The target is a universal stress protein from Methanomicrobia.

Target sequence: MTNSKLFEKILIATDGSEKNKSAVEEAVKIARACGSTVYAVYVMDESLMKSAVEVPIAENLYRRIRDEGEEAVNRVKESAQGVNLETFILSGRPARVITEFAEQKAVDLIVVGTQGKSGIERFLLGSVADEVIRNADCPVLAIKSRK

Starting minibinder: SDEDEEEDEELDEIEDNRLLFFLVFKEEPSEEALEKIRKLFEKVFKIPIVGVALLFILLKEGSQEAKKKAIKKLKKDLKR

Here is the predicted structure of the unmutated complex.
Amino acid sequence: MTNSKLFEKILIATDGSEKNKSAVEEAVKIARACGSTVYAVYVMDESLMKSAVEVPIAENLYRRIRDEGEEAVNRVKESAQGVNLETFILSGRPARVITEFAEQKAVDLIVVGTQGKSGIERFLLGSVADEVIRNADCPVLAIKSRK
Amino acid sequence: SDEDEEEDEELDEIEDNRLLFFLVFKEEPSEEALEKIRKLFEKVFKIPIVGVALLFILLKEGSQEAKKKAIKKLKKDLKR
Repeated sequence: MTNSKLFEKILIATDGSEKNKSAVEEAVKIARACGSTVYAVYVMDESLMKSAVEVPIAENLYRRIRDEGEEAVNRVKESAQGVNLETFILSGRPARVITEFAEQKAVDLIVVGTQGKSGIERFLLGSVADEVIRNADCPVLAIKSRK
Repeated sequence: SDEDEEEDEELDEIEDNRLLFFLVFKEEPSEEALEKIRKLFEKVFKIPIVGVALLFILLKEGSQEAKKKAIKKLKKDLKR
């Protein structure tokens, strides 16, 4: 019966990878328990699009990245049925976009996975998560799956 | 001869599915807030039952040093 407003607004940063699936699922459990509003955010990394010089190649790359973003936020949406959820596909430098969006929405918890897409990450925090942790003005929950 | 055998098929797979939680603060939270967070995680994740959850609280000592400590802690926990 105590005030359970510990985390009212939670940002879940997703990269759509299977390795971050567990982080999303655990974050949703927290959101359900708190009655939180969830912002599921995927950021299209602008540096990936800069590498495309020709318009047709850039357009195909943009579509693939956008499709990946749609799958990523849809996965969160399917895990979060019954949760007050809004989904966003944003563009820019991922850690900067995540931290700025968190400020804009007055988020009180950011959730990131610690895994990147390389095998080396079992010893290193991913560069996006690292930068979010260093720069966010609210608590950051980093979730690591042992697999 | 076959009524109560579900218990004996639980392998040690739980240890492979453990999750590590690193909750990082830029400013030291109050003891009251920490207690609420502990109760929340115990309720949601059943920490004493499901596995080891590591809650790391990053005190304000400087973002660079806090980052190094968090990464060092994470790497150490990966070995276990």

All structures and outcomes here come from comparing computed models of the complex, not from measurement.

Q: Hypothetically, would changing the binder's I to Q at position 37 and L to G at position 40 make binding worse or better?

A: Worse, by prediction. In the binder's second helix, I37 and L40 lie against target L6 and F7, and L40 also reaches target C34. The variant cannot be placed reliably, probably because it loses this hydrophobic cover, though either mutation could be responsible.

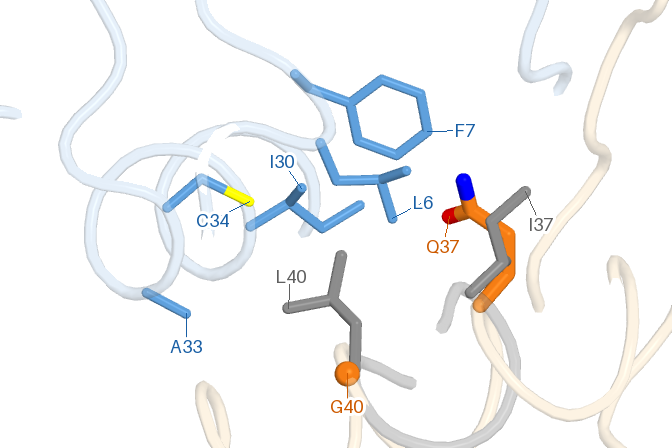
I to Q at position 37 and L to G at position 40 are overlaid on the parent's pose near target L6, F7 and C34, with old side chains gray, new ones orange and target residues blue. Each close-up shows one of several predicted models, with close polar atoms joined by dashes; the discussion ignores those that don't recur across predictions.

Q: Would R to K at position 18, with L to I at position 20, hurt the binder's grip?

A: No, predicted binding holds steady. K18 sheds both a backbone hydrogen bond and a close like-charge encounter with target R146. I20 loses leucine's packing but keeps the backbone bond to target K144.

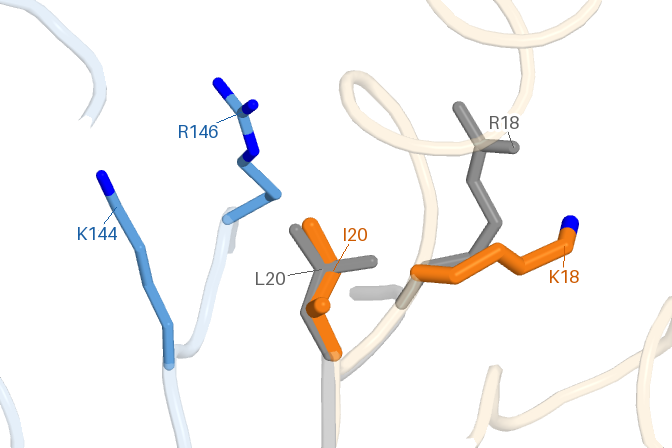
R to K at position 18 and L to I at position 20 appear beside target K144 and R146.

Q: Is I to E at position 37 positive, negative or null for predicted affinity?

A: Negative, most likely. This round isolates position 37, and again no dependable binding arrangement emerges. A charged glutamate is presumably a poor partner for the target's oily L6 and F7.

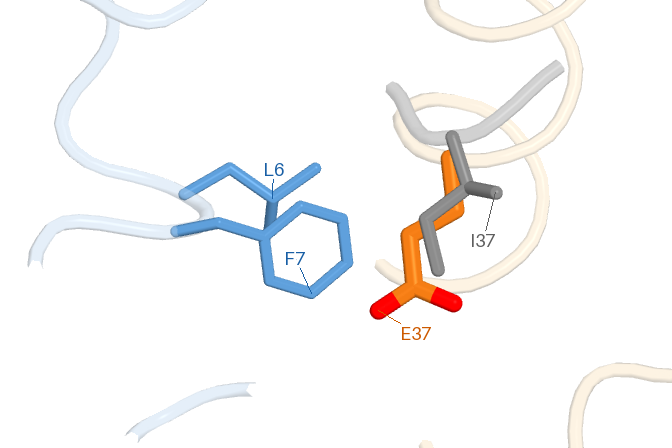
I to E at position 37 is shown with target L6 and F7.

Q: Would R to K at position 18, with F to D at position 45, make binding worse or better?

A: Neither, in the model. K18 only grazes target R146. D45 gives up phenylalanine's contacts with target E26, K29 and I30, while binder L19 picks up target S22. The ring at 45 seems dispensable in this pairing.

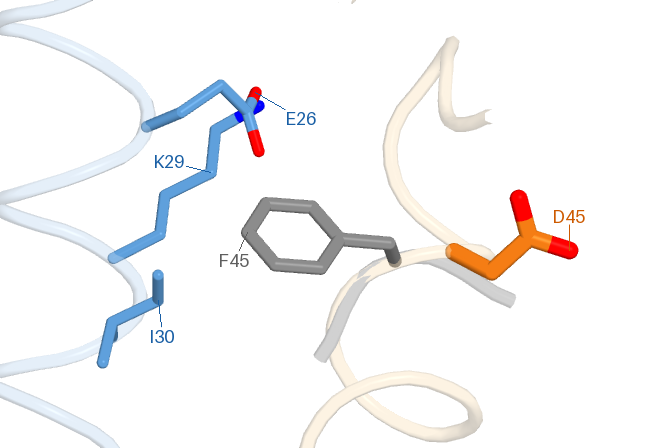
F to D at position 45 is shown with target E26, K29 and I30.

Q: Would D to R at position 16 loosen the binder's hold?

A: No, binding is expected to hold steady. D16, in the first helix, only brushes target R146 and K147, and arginine finds no lasting partner, so reversing the charge probably disturbs little.

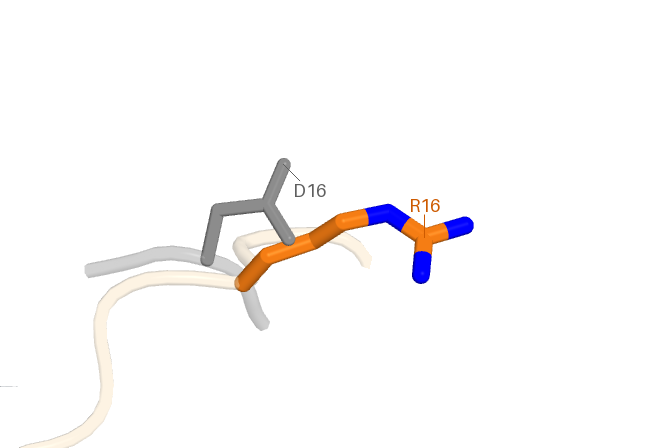
D to R at position 16 is shown with no target residue close enough to draw.

Q: How do R to K at position 18 and Q to E at position 64 rate for predicted affinity?

A: Null, most likely. K18 stays peripheral, while E64, in the third helix, forms a new salt bridge with target R134. Binder F22 gains target F123, and binder L78 loses target K144. The charge pair may simply replace favorable interactions with water.

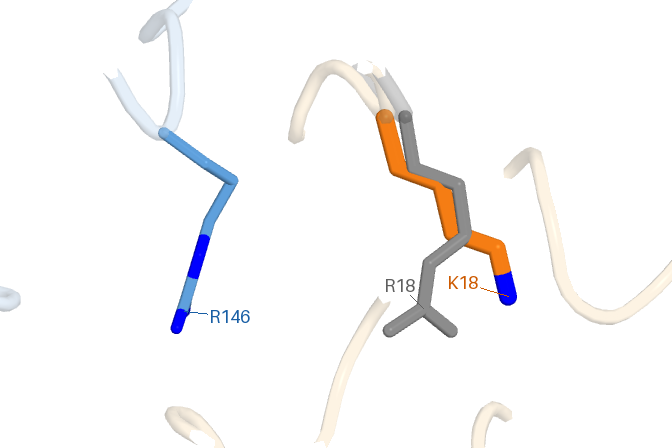
R to K at position 18 appears beside target R146.

Q: Would F to Y at position 25, with L to V at position 78, leave the binder worse or better?

A: Neither, by prediction. Tyrosine keeps the first strand's aromatic contact with target P139. In the third helix, V78 exchanges packing against target K144 for a backbone hydrogen bond to it.

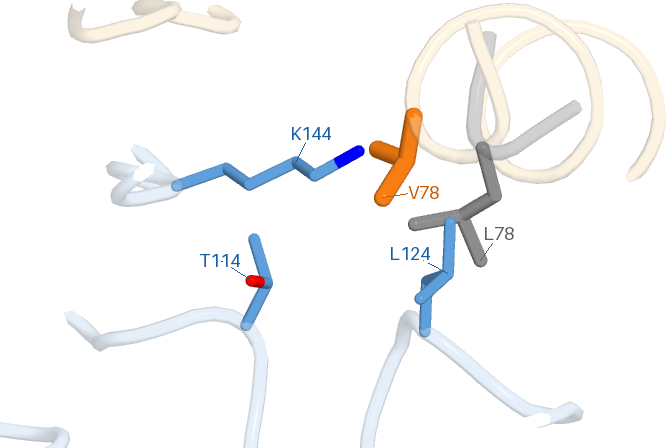
L to V at position 78 is shown near target T114, L124 and K144, with the old binder overlaid on the new pose.

Q: Would V to I at position 24 hurt the grip?

A: No, modelled binding stays level. Both branched, hydrophobic residues rest against target I133 and preserve the strand's backbone hydrogen bond with target V140.

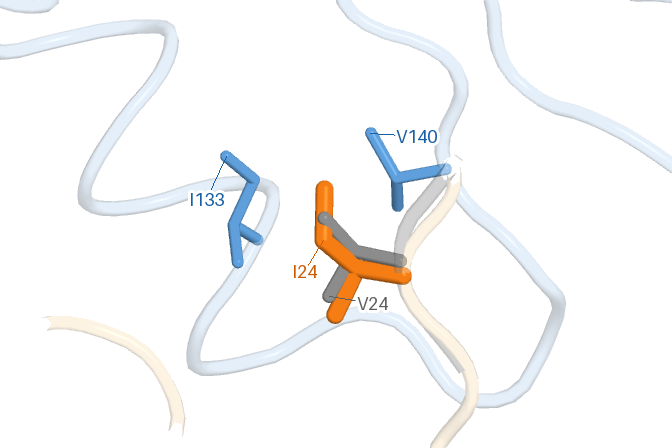
V to I at position 24 appears with target I133 and V140.

Q: Are R to K at position 18 and F to Y at position 21 together positive, negative or null?

A: Null for predicted affinity. K18 keeps the backbone bond to target R146. Y21 still lies against target E26 and I143, gaining a hydrogen bond to E26 but losing contact with L141, perhaps an even trade.

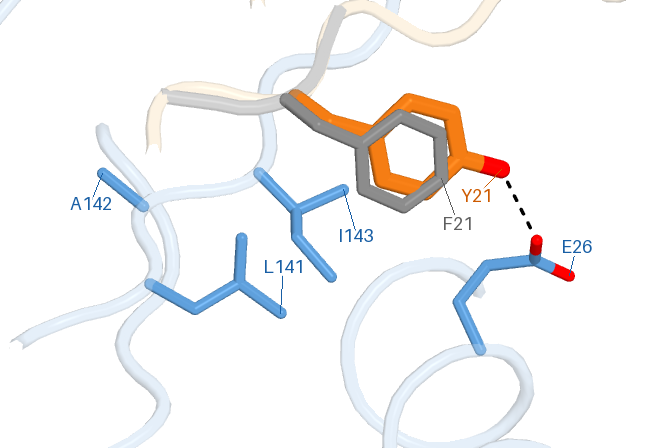
F to Y at position 21 is shown with target E26, L141 and I143.

Q: Hypothetically, would K to I at position 67 make binding worse or better?

A: Far better, by prediction, and this variant replaces the start as the parent sequence. K67, in the third helix, only skims target R134, whereas isoleucine settles against target L125. Replacing a positive charge near an arginine with a hydrophobic contact plausibly explains the gain. The binder also shifts, parting its R18 from the like charge of target R146 and its L78 from target K144.

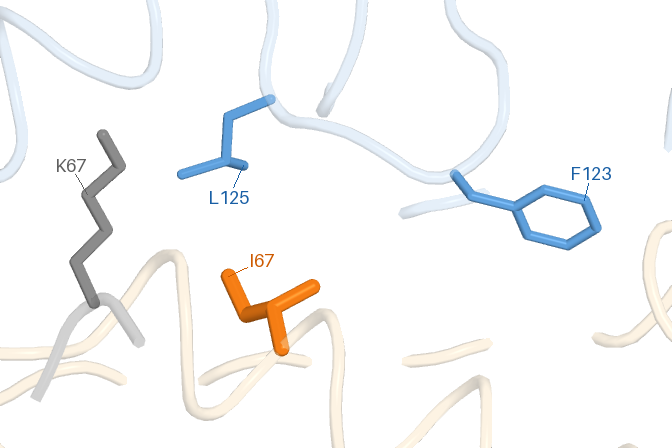
K to I at position 67 is shown near target F123 and L125, with the old binder overlaid on the new pose.

Q: Would R to M at position 18, with G to D at position 62, weaken the hold?

A: No, it is predicted to improve it, and both loop mutations join the parent sequence. M18, like arginine, only brushes target K144, S145 and R146, and position 62 still has no stable partner. Elsewhere, binder E15 and G51 gain backbone hydrogen bonds to target K144 and R146, respectively. Less positive charge near this basic stretch may help, but neither mutation is tested alone.

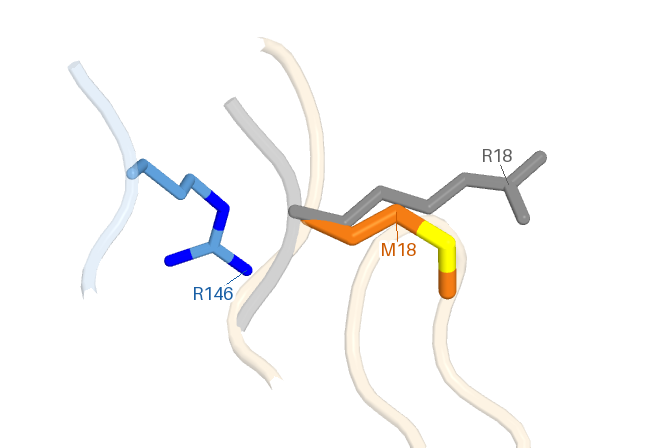
R to M at position 18 appears beside target R146.

Q: How would you rate F to I at position 21 combined with F to D at position 22?

A: Strongly negative for predicted affinity. Binder F21 covers target E26, L141 and I143, while binder F22 meets target T114 and A142 and pairs with the A142 backbone. The variant has no trustworthy placement. Losing both rings probably strips away central packing, and aspartate generally suits strands poorly.

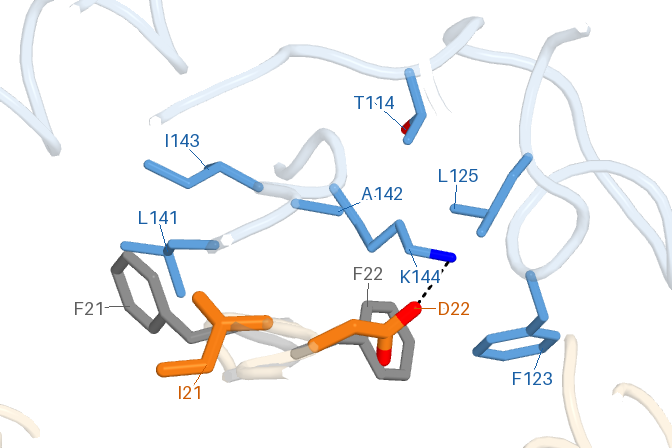
F to I at position 21 and F to D at position 22 are shown with target T114, L141, A142 and I143.

Q: Would A to K at position 33 make the binder worse or better?

A: Neither, in the model. This second-helix alanine has no consistent target contact, and the longer lysine only just reaches target L6.

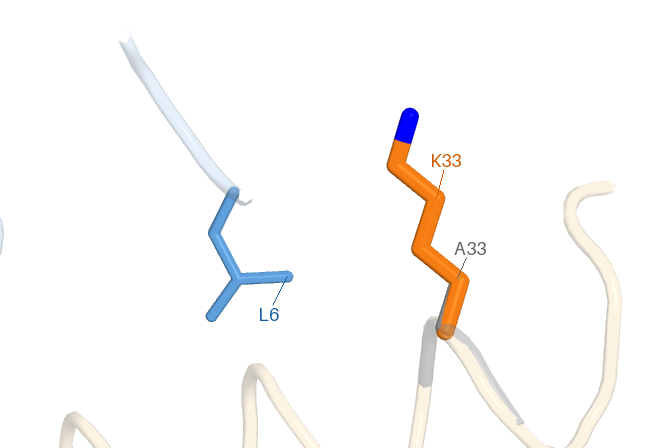
A to K at position 33 appears near target L6.

Q: Would F to N at position 25, with F to S at position 41, hurt the grip?

A: Yes, predicted binding weakens greatly. Binder F25 leans on target P139, and binder F41 on target I30 and L141. With small polar replacements, the complex becomes uncertain, probably for want of hydrophobic packing. The two effects cannot be separated.

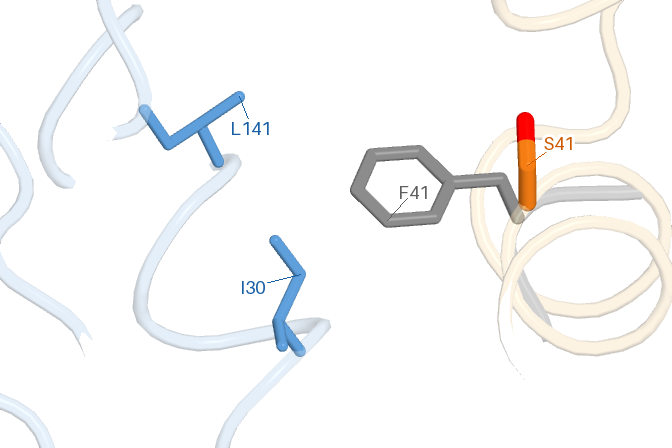
F to S at position 41 is shown with target I30 and L141.

Q: Is V to W at position 24 positive, negative or null?

A: Strongly negative for computed affinity. Tryptophan keeps valine's contacts with target I133 and V140 and adds L125 and A142. However, binder F22 loses its packing against target T114 and A142, and binder K26 loses a hydrogen bond to target R134. The bulky ring appears to displace its neighbors, at a cost that new salt bridges elsewhere do not repay.

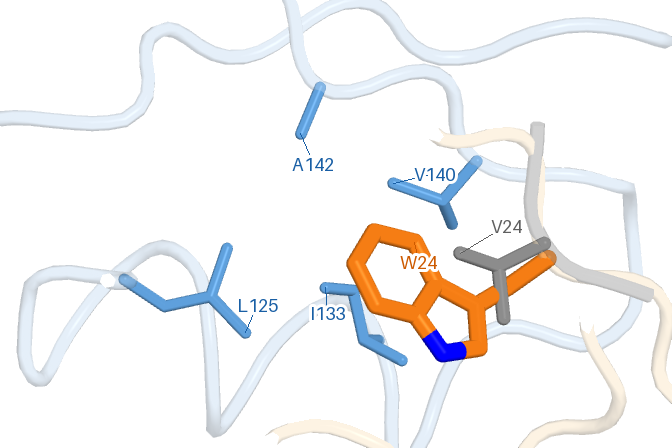
V to W at position 24 is shown with target L125, I133, V140 and A142.

Q: Would V to Y at position 52 make binding worse or better?

A: Far worse, by prediction. Either residue in this second strand only grazes target R146, so direct contacts do not explain it. Binder F22 loses packing with target A142, and binder K26 moves from target R134 to D137, suggesting an indirect rearrangement.

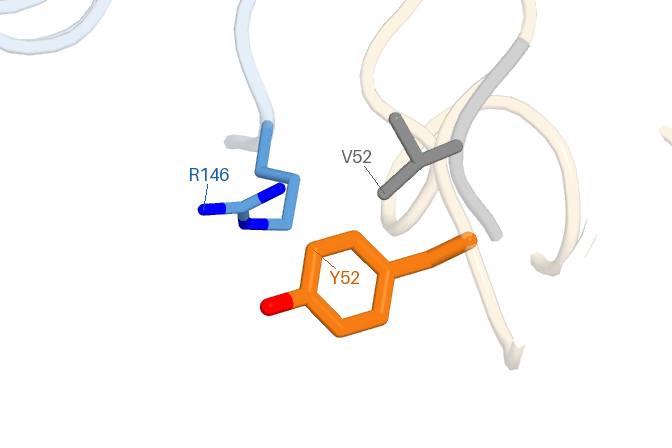
V to Y at position 52 appears near target R146.

Q: Would V to M at position 24 loosen the hold?

A: No, binding is expected to stay level. Methionine keeps the backbone bond to target V140 and spreads its packing from I133 to V140 and A142. Binder F22 loses target T114 but retains A142. A flexible chain apparently fits where rigid tryptophan does not.

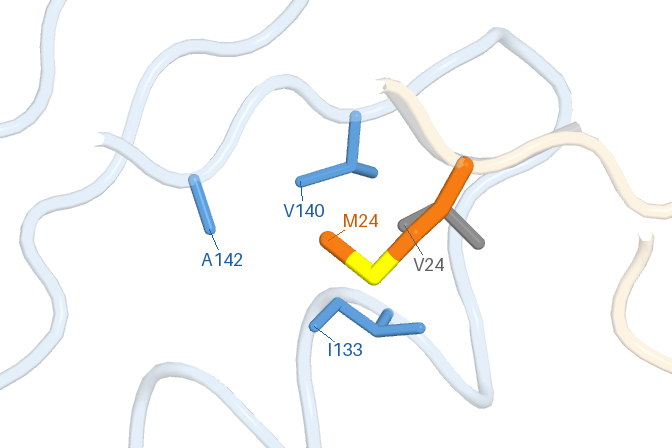
V to M at position 24 is shown with target I133, V140 and A142.

Q: How do L to I at position 20 and S to P at position 63 rate for predicted affinity?

A: Positive, most likely, and both enter the parent sequence. I20 preserves the packing and backbone bond with target K144. P63 trades serine's hydrogen bond to target D130 for packing against D130, I133 and R134, while binder D16 and N17 gain backbone bonds to target K144 and R146. Proline often suits the start of a helix, as it may here, but this round does not isolate it.

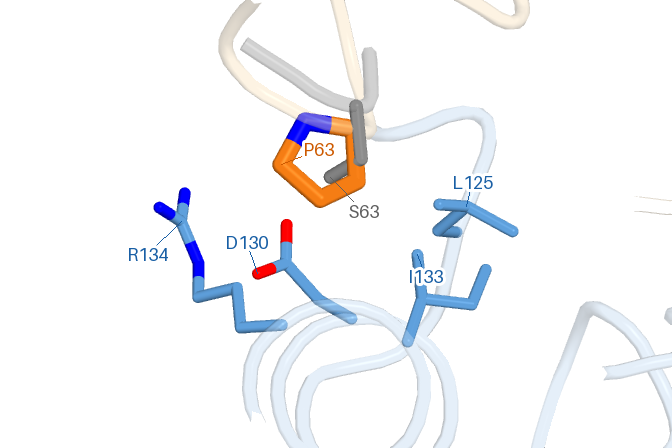
S to P at position 63 is shown with target L125, D130, I133 and R134.

Q: Hypothetically, would E to W at position 15 make binding worse or better?

A: Neither, by prediction, so the parent sequence stays. Tryptophan keeps this first-helix position's backbone bond to target K144 and adds contact with target F123, which seems to contribute little.

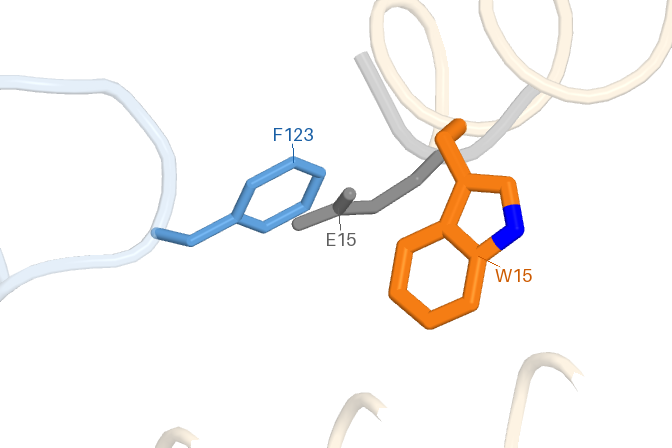
E to W at position 15 appears beside target F123.

The best design overall carries M18, I20, D62, P63 and I67, and is predicted to bind far better than the start, with a confidently modelled interface.

Final sequence: SDEDEEEDEELDEIEDNMLIFFLVFKEEPSEEALEKIRKLFEKVFKIPIVGVALLFILLKEDPQEAIKKAIKKLKKDLKR

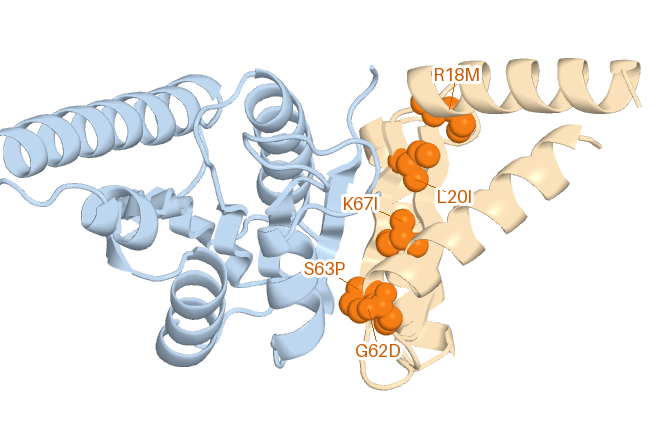
The final complex shows the target in pale blue and the binder in pale orange, with side chains that differ from the start as orange spheres.

The predictions favor a binder strand whose positions 20, 22 and 24 pair with the backbone of target K144, A142 and V140. They favor aromatic rings at binder positions 21, 22 and 25, and valine, isoleucine or methionine at 24. In the second helix, hydrophobic I37, L40 and F41 cover target L6, F7, I30 and L141, although only position 37 is tested alone.

In the third helix, the clearest preference is for isoleucine at 67, against target L124 and L125. M18 with D62, and I20 with P63, are favored as pairs.

The predictions argue against a negative charge at binder position 37, against replacing pairs of contacting hydrophobic residues with smaller or polar ones, and against bulky rings at 24 or 52. An added salt bridge or hydrogen bond does not by itself promise better predicted binding, especially when existing packing is lost.